# Shaping a two-helix minibinder against a DUF302 domain-containing protein

A phenylalanine on one of the target's strands lies between the two helices of a small binder, and both helices touch it. The target is a DUF302 domain-containing protein from unclassified Hydrogenophilales, and the minibinder has 63 residues. All structures and outcomes here come from computational prediction, so real binding may differ.

Target sequence: METPTVSFRLALPALLLALCATPTLAADPTPLNPRAIVSENFSPASFADTVSALKTQLVADGWTHLAEIDLGSRLAKKNVKLPGGLVILEFASGGATVPLLKNEATRYVAGLMPCSVSVYAMDDGRVVVSRMNAGAMAGMLEPKLGEVLKQSAARMDSGIDAALGKLATR

Starting binder: MMSREEKRERLRRLRIEAYRMEKRLQAPPGGPGAPKDPEDAANMMAELIRILREIRRLEKELA

Backbone model:
């Protein structure tokens, strides 16, 4: 039968390859920059016009507007005044996520759904449109889930760009 | 100094400029219109912030 001699010669290259291929600690990533998980754009228009244009554009693109959470007005009722405004807009993408929600193993993505778009004013009056950076988040998910998330975000981003462009050119 | 109509015209021009500059700053590195280097990007961001603040000022004056 074969001798251990052949085994130890092959083992040396395999051992060296194993050491060179030591698995990266993929679970030890560079800490996420907080801004890296959020995508933001300045609006060329007022807070109110920006909120209105986003709602109009995204509904025209086929999104379902589910909710508007006016945090600025809620805080003002408690005598906490924000200089400009703060709103969270909630949208559903139609049917793109239904297969994920029907499957118990992937239902947890409901914590990322519906798609949220926030509009807020900075203290100097600049208006910002903010939402999740799906590209940054997708790498943390199973590939199929990450791809659904990225495709949904690309639709949302296209609508946001269209709304901001119309505000700029009106 | 400026009339209301002059302020509105300036506002229109600034809004277009802000939108276009924002898109350039968001462009993939090395792409058409993208900042040439980090110093160029910083200068563009500073100018964008100045423009956006001026837009808000004009809107308040026209309100």
């Amino acid at each position: 039968m074969e001798t251990p001699t052949v085994s130890f010669r092959l083992a040396l290259p395999a051992l060296l390859l194993a050491l060179c291929a030591t698995p990266t600690l993929a679970a030890d990533p560079t800490p996420l920059n907080p801004r890296a998980i959020v995508s933001e754009n300045f609006s060329p228009a007022s807070f109110a016009d920006t909120v209105s244009a986003l709602k109009t554009q995204l509904v025209a693109d086929g999104w379902t507007h589910l909710a508007e959470i006016d945090l600025g007005s809620r805080l003002a009722k408690k005598n906490v005044k924000l200089p400009g405004g703060l709103v969270i807009l909630e949208f559903a993408s139609g049917g793109a996520t239904v297969p994920l929600l029907k499957n118990e193993a992937t239902r947890y993505v409901a914590g990322l759904m519906p798609c949220s778009v926030s509009v807020y004013a900075m203290d100097d009056g600049r208006v910002v449109v903010s939402r999740m950076n799906a590209g940054a988040m997708a790498g943390m998910l199973e590939p199929k889930l990450g791809e659904v998330l990225k495709q949904s975000a690309a639709r949302m981003d296209s609508g946001i760009d269209a709304a901001l462009g119309k505000l700029a050119t009106r | 100094m400026m009339s209301r109509e002059e302020k509105r015209e300036r506002l229109r021009r600034l809004r277009i400029e802000a939108y276009r500059m924002e898109k350039r700053l968001q462009a993939p590195p090395g792409g058409p219109g993208a900042p040439k280097d980090p110093e160029d990007a910083a200068n563009m961001m500073a100018e964008l912030i100045r423009i956006l603040r001026e837009i808000r000022r004009l809107e308040k004056e026209l309100a």

That phenylalanine is the target's F42. The binder's first helix runs past it, reaching the loop residue P44 and a target helix bearing D161 and A168. The second helix covers F42 and the target's turn from D124 to R126. Each candidate alters the binder and is compared with the best design so far.

## Along both binder helices

The first candidate combines I16Y and I49W. On the first helix, I16 only grazes the target's A168 and T169, while I49 on the second rests against the target's R126. The pair is expected to hurt badly. The binder cannot be placed reliably, perhaps because the aromatic rings need more room, though either change could be responsible.

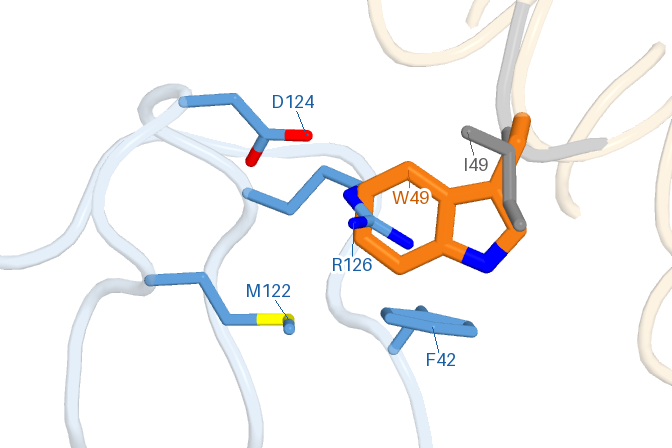
I49W overlaid on the earlier pose near target F42, D124 and R126, with the old side chain gray, the new one orange and target residues blue. These views use one predicted model apiece and draw its polar contacts as dashes; only those that persist from model to model count as bonds in the text.

Next come R15L and R56Y. The binder's R15 hydrogen bonds to the target's P44 backbone and lies against P44 and A168, close to the like-charged R170. R56 bonds to the backbone of P44 and A45 and touches A45 and G125. Replacing both is expected to hurt severely. No dependable pose emerges, possibly because both arginines' grips on the loop vanish together.

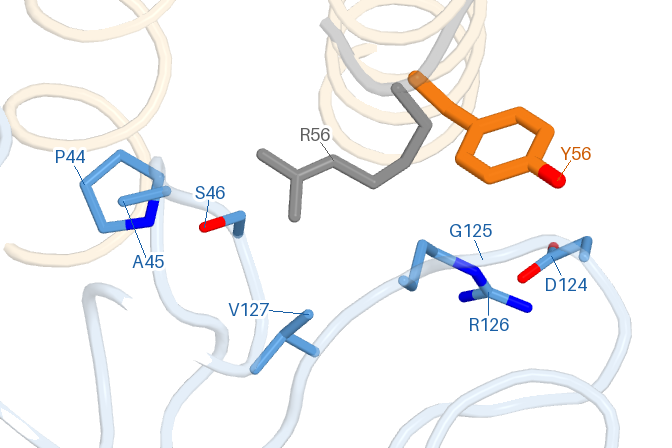
R56Y overlaid on the earlier pose beside target P44, A45 and G125.

I16A and R56V shrink two of these side chains, the one grazing A168 and the one bonded to the P44 loop. This candidate is expected to help, and both changes are kept. A16 forms a backbone-to-backbone hydrogen bond with the target's A168, and V56 sits against G125. The binder's R12 and I55 now reach R170 and P44, respectively, and R15 bonds to the R170 backbone. Smaller side chains may let the helices settle closer, but neither change can claim the gain alone.

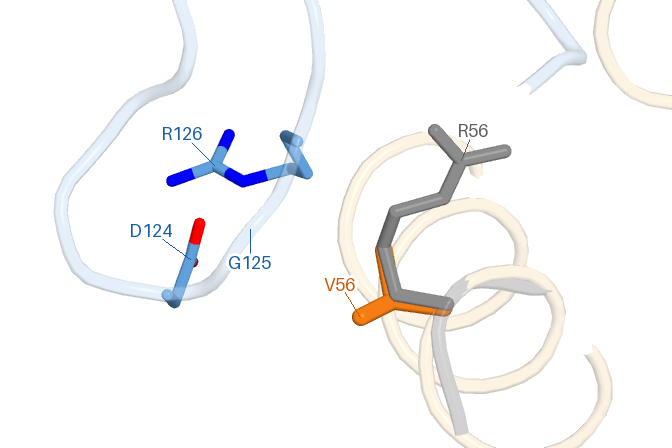
R56V near target D124, G125 and R126, with the old binder overlaid on the new pose.

R53K and V56T both face the target's turn. R53 forms a salt bridge with D124, near the positive R126, and V56 touches G125. Together they are expected to hurt. K53 keeps the salt bridge and T56 adds a hydrogen bond to the G125 backbone, so the contacts do not explain the setback.

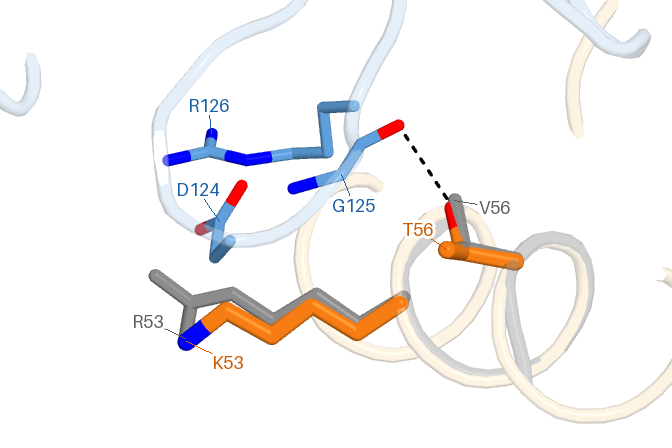
R53K and V56T beside target D124, G125 and R126, with the old binder overlaid on the new pose.

## The target helix and the strand around F42

Y19S changes a first-helix tyrosine that hydrogen bonds to the target's D161 and spreads across D161, L164, G165 and A168. On its own, it is expected to hurt greatly. The prediction no longer settles on a binding position. Serine retains a hydroxyl but probably cannot reach D161 or cover the surface that the ring does.

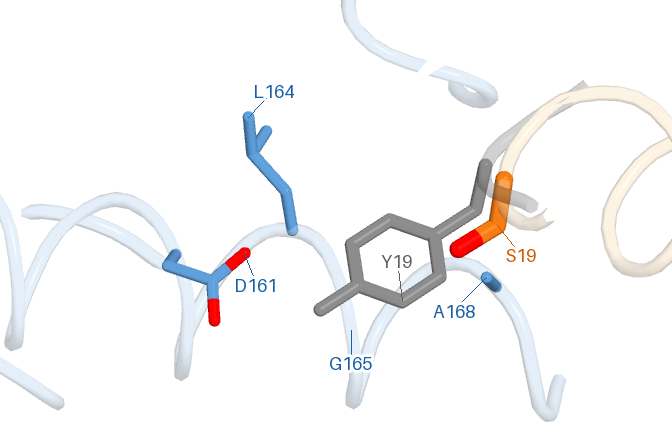
Y19S overlaid on the earlier pose against target D161, L164, G165 and A168.

E22D shortens an acidic side chain that lies against the target's N41 and F42 and bonds to the F42 backbone. The change is expected to help and joins the best design so far. D22 preserves the backbone bond and adds one to N41, while the binder's M45 regains contact with F42. The shorter side chain seems to hold its carboxylate at a better distance from the strand.

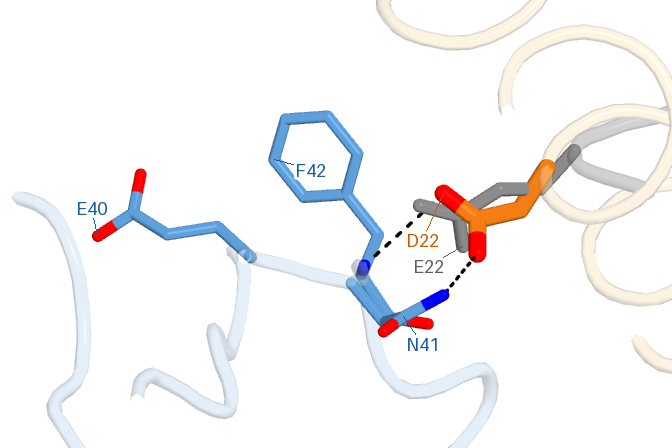
E22D beside target E40, N41 and F42.

On the second helix, I49Y and L52F replace an isoleucine touching the target's R126 and a leucine touching both F42 and R126. A large setback follows: the pair is expected to hurt. The binder's placement becomes uncertain. Aromatic rings can stack well with phenylalanine and arginine, but these two may crowd an already occupied space.

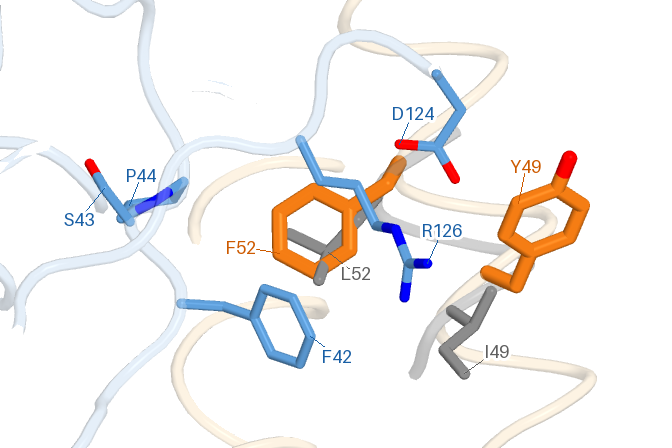
L52F and I49Y near target F42, P44 and R126.

Another candidate pairs D22Y with A27R. D22 bonds to the target's N41 and F42, whereas A27, in the binder's connecting loop, has no lasting target contact. These changes are expected to hurt sharply. No trustworthy pose remains. Losing the compact carboxylate is a plausible cause, although the new arginine may contribute.

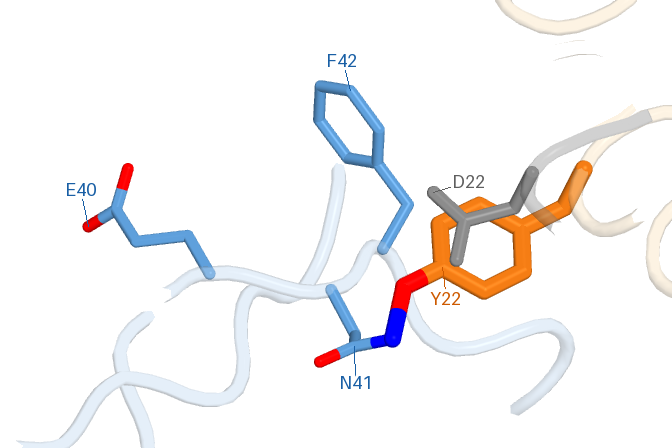
D22Y near target E40, N41 and F42.

A18I and Q26E both lie on the first helix. A18 just brushes the target's P44, and Q26 hydrogen bonds to the E40 backbone. The combination is expected to hurt considerably. I18 makes fuller contact with P44, but E26 only skims N41 and R131, and the binder's E59 loses its hold on the target's S46. The added bulk may shift the binder, or the new negative charge may sit poorly near E40.

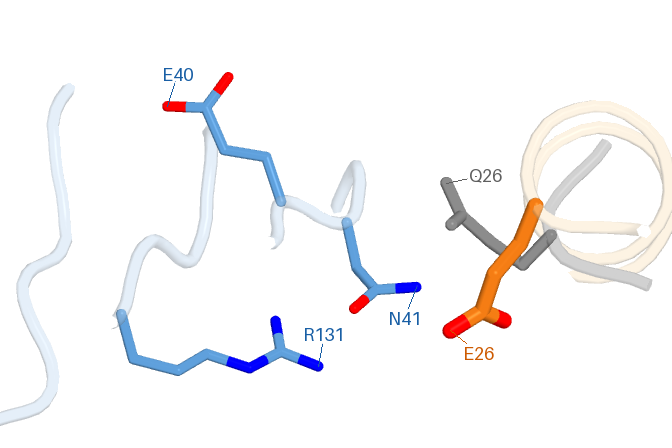
Q26E near target E40, N41 and R131.

## The target's loops and chain end

R15Q and L52S affect one helix each. R15 bonds to the backbones of the target's P44 and R170 and touches P44 and A168, while L52 covers F42 and R126. This candidate is expected to hurt heavily. It yields no reliable complex, perhaps because it gives up both the arginine's reach and the leucine's nonpolar surface.

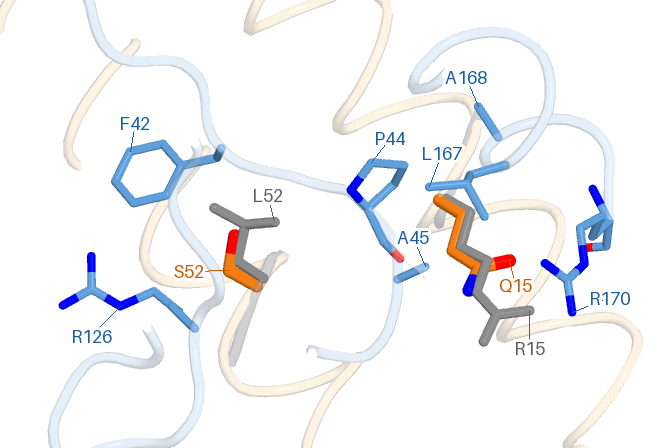
R15Q and L52S overlaid on the earlier pose near target F42, P44, R126 and R170.

The following candidate makes R15Q alone, altering the same link between the target's P44 and R170. It too is expected to hurt by a wide margin. Q15 keeps its contact and bond with P44 but loses A168 and R170. The binder's R12 also leaves R170, although K23 lies closer against D161. Arginine's length and charge probably let it span a gap that glutamine cannot.

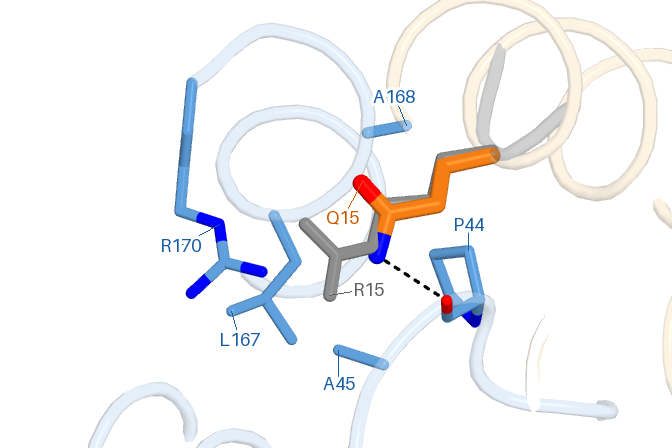
R15Q among target P44, A168 and R170.

R53N and E59A remove two charges from the second helix. R53 pairs with the target's D124, and E59 touches S46 and bonds to its backbone. The changes are expected to hurt substantially. N53 hardly reaches D124 or R126, A59 has no stable contact, and R15 loses its bond to R170. Any relief from repulsion by R126 appears too small to offset the lost polar contacts.

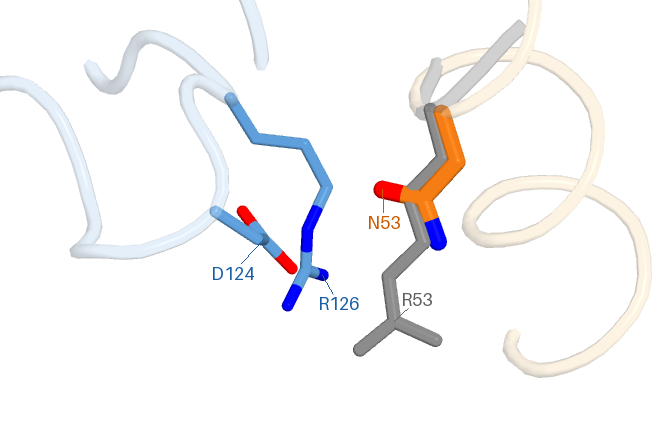
R53N near target D124 and R126.

## The strand edge and the neighboring turn

D22N swaps the binder's carboxylate, bonded to the target's N41 and F42, for an amide of nearly the same size. This single change is expected to hurt a great deal. N22 makes only glancing contact with those residues, and the binder's M45 slips off F42. Size alone seems insufficient here, as a charged carboxylate generally accepts hydrogen bonds more strongly than an amide.

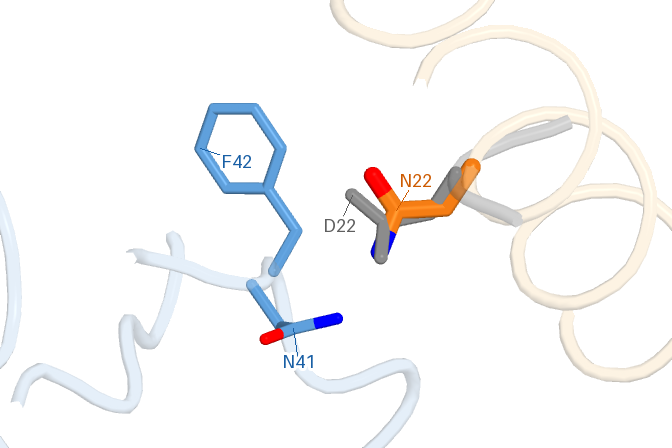
D22N beside target N41 and F42.

D22N then appears with I49W, altering both the bonds to the strand and the contact with the target's R126. Again the candidate is expected to hurt badly. This time the pose itself is unresolved. Because D22N is damaging alone, the result says little about the tryptophan.

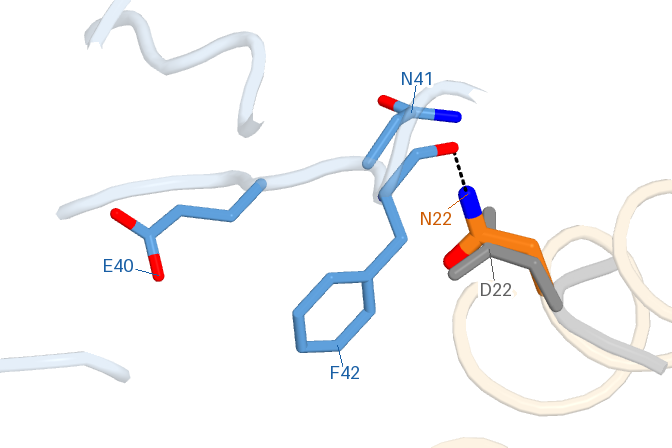
D22N near target E40, N41 and F42.

Q26N shortens the glutamine bonded to the target's E40 backbone. It comes with A41R, at a second-helix position of the binder that makes no regular target contact. The pair is expected to help, and both changes carry forward. N26 only brushes the target's E40 and N41, the binder's R41 still has no persistent partner, and M45 loses contact with F42. These contacts leave the gain unexplained.

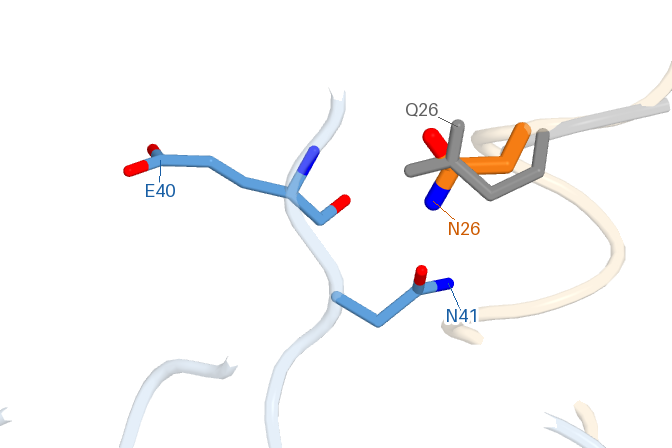
Q26N beside target E40 and N41.

## The flanks of F42 and the end of the target helix

R12D and I49W change the binder's arginine lying against the target's R170 and its isoleucine lying against R126. They are expected to hurt markedly. W49 touches both F42 and R126, but D12 merely grazes A168, and R15 loses its contact there. An acid near R170 might look attractive, yet aspartate may be too short to replace the arginine's contact. The tryptophan's share remains unknown.

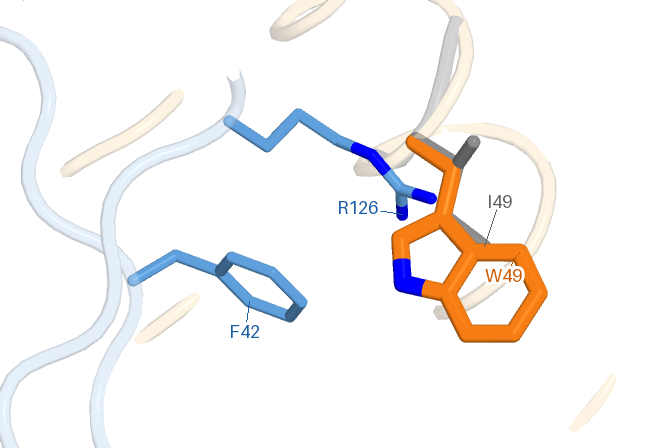
I49W beside target F42 and R126.

R15F and R53V put nonpolar residues in place of two binder arginines. R15 bonds to the target's P44 backbone and touches A168, and R53 forms the salt bridge with D124. The expectation is that this hurts severely. No credible placement is found, plausibly because neither new side chain can supply those polar interactions.

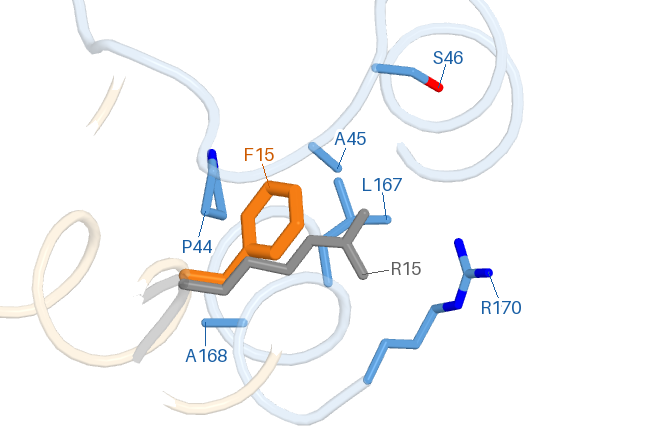
R15F overlaid on the earlier pose near target P44, A168 and R170.

A16L and L52M alter an alanine now only lightly touching the target's A168 and the leucine against F42 and R126. The candidate is expected to hurt. M52 keeps the same partners and M45 returns to F42, while L16 only skims A168 and T169. However, R12 loses R170 and R15 loses A168. The larger residue at 16 may push the first helix away, though methionine's flexibility could also matter.

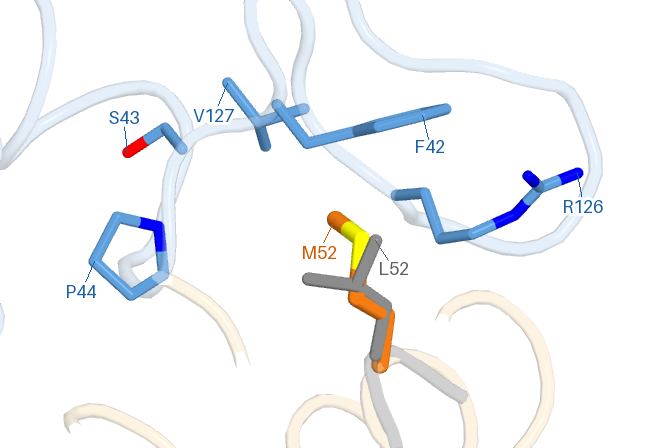
L52M near target F42, P44 and R126.

## The assembled interface

The best design overall carries I16A, E22D, Q26N, A41R and R56V. It is expected to be far better than the starting binder, and its interface is predicted with confidence.

Final binder: MMSREEKRERLRRLRAEAYRMDKRLNAPPGGPGAPKDPEDRANMMAELIRILREIVRLEKELA

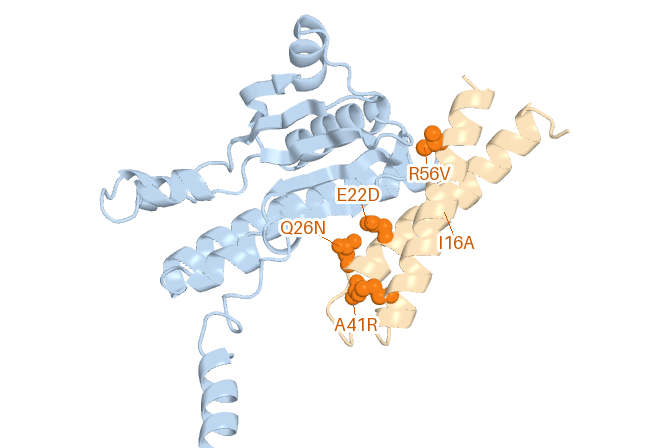
The whole final complex, with the target pale blue, the binder pale orange and side chains that differ from the start as orange spheres.

On the binder's first helix, the predictions favor a long, positive arginine at 15 beside the target's P44 and A168, a tyrosine at 19 covering the helix around D161, and a short, negative aspartate at 22 bonding to N41 and F42. These positions have the clearest support, since each was changed alone. R12 adds contact with R170, and K23 forms a salt bridge with D161.

On the second helix, the favored design places the aliphatic L48, I49 and L52 over the target's F42 and R126, with R53 pairing with D124 and E59 bonding to the S46 backbone. Compact, nonpolar residues appear to suit binder positions 16 and 56. That evidence comes from paired changes, as does the unexplained preference for N26 with R41.

The predictions argue against shortening the binder's R15 or Y19, or neutralizing D22. More tentatively, they disfavor aromatic bulk at 49 and 52, larger side chains at 16, and stripping the polar contacts from 53 and 59.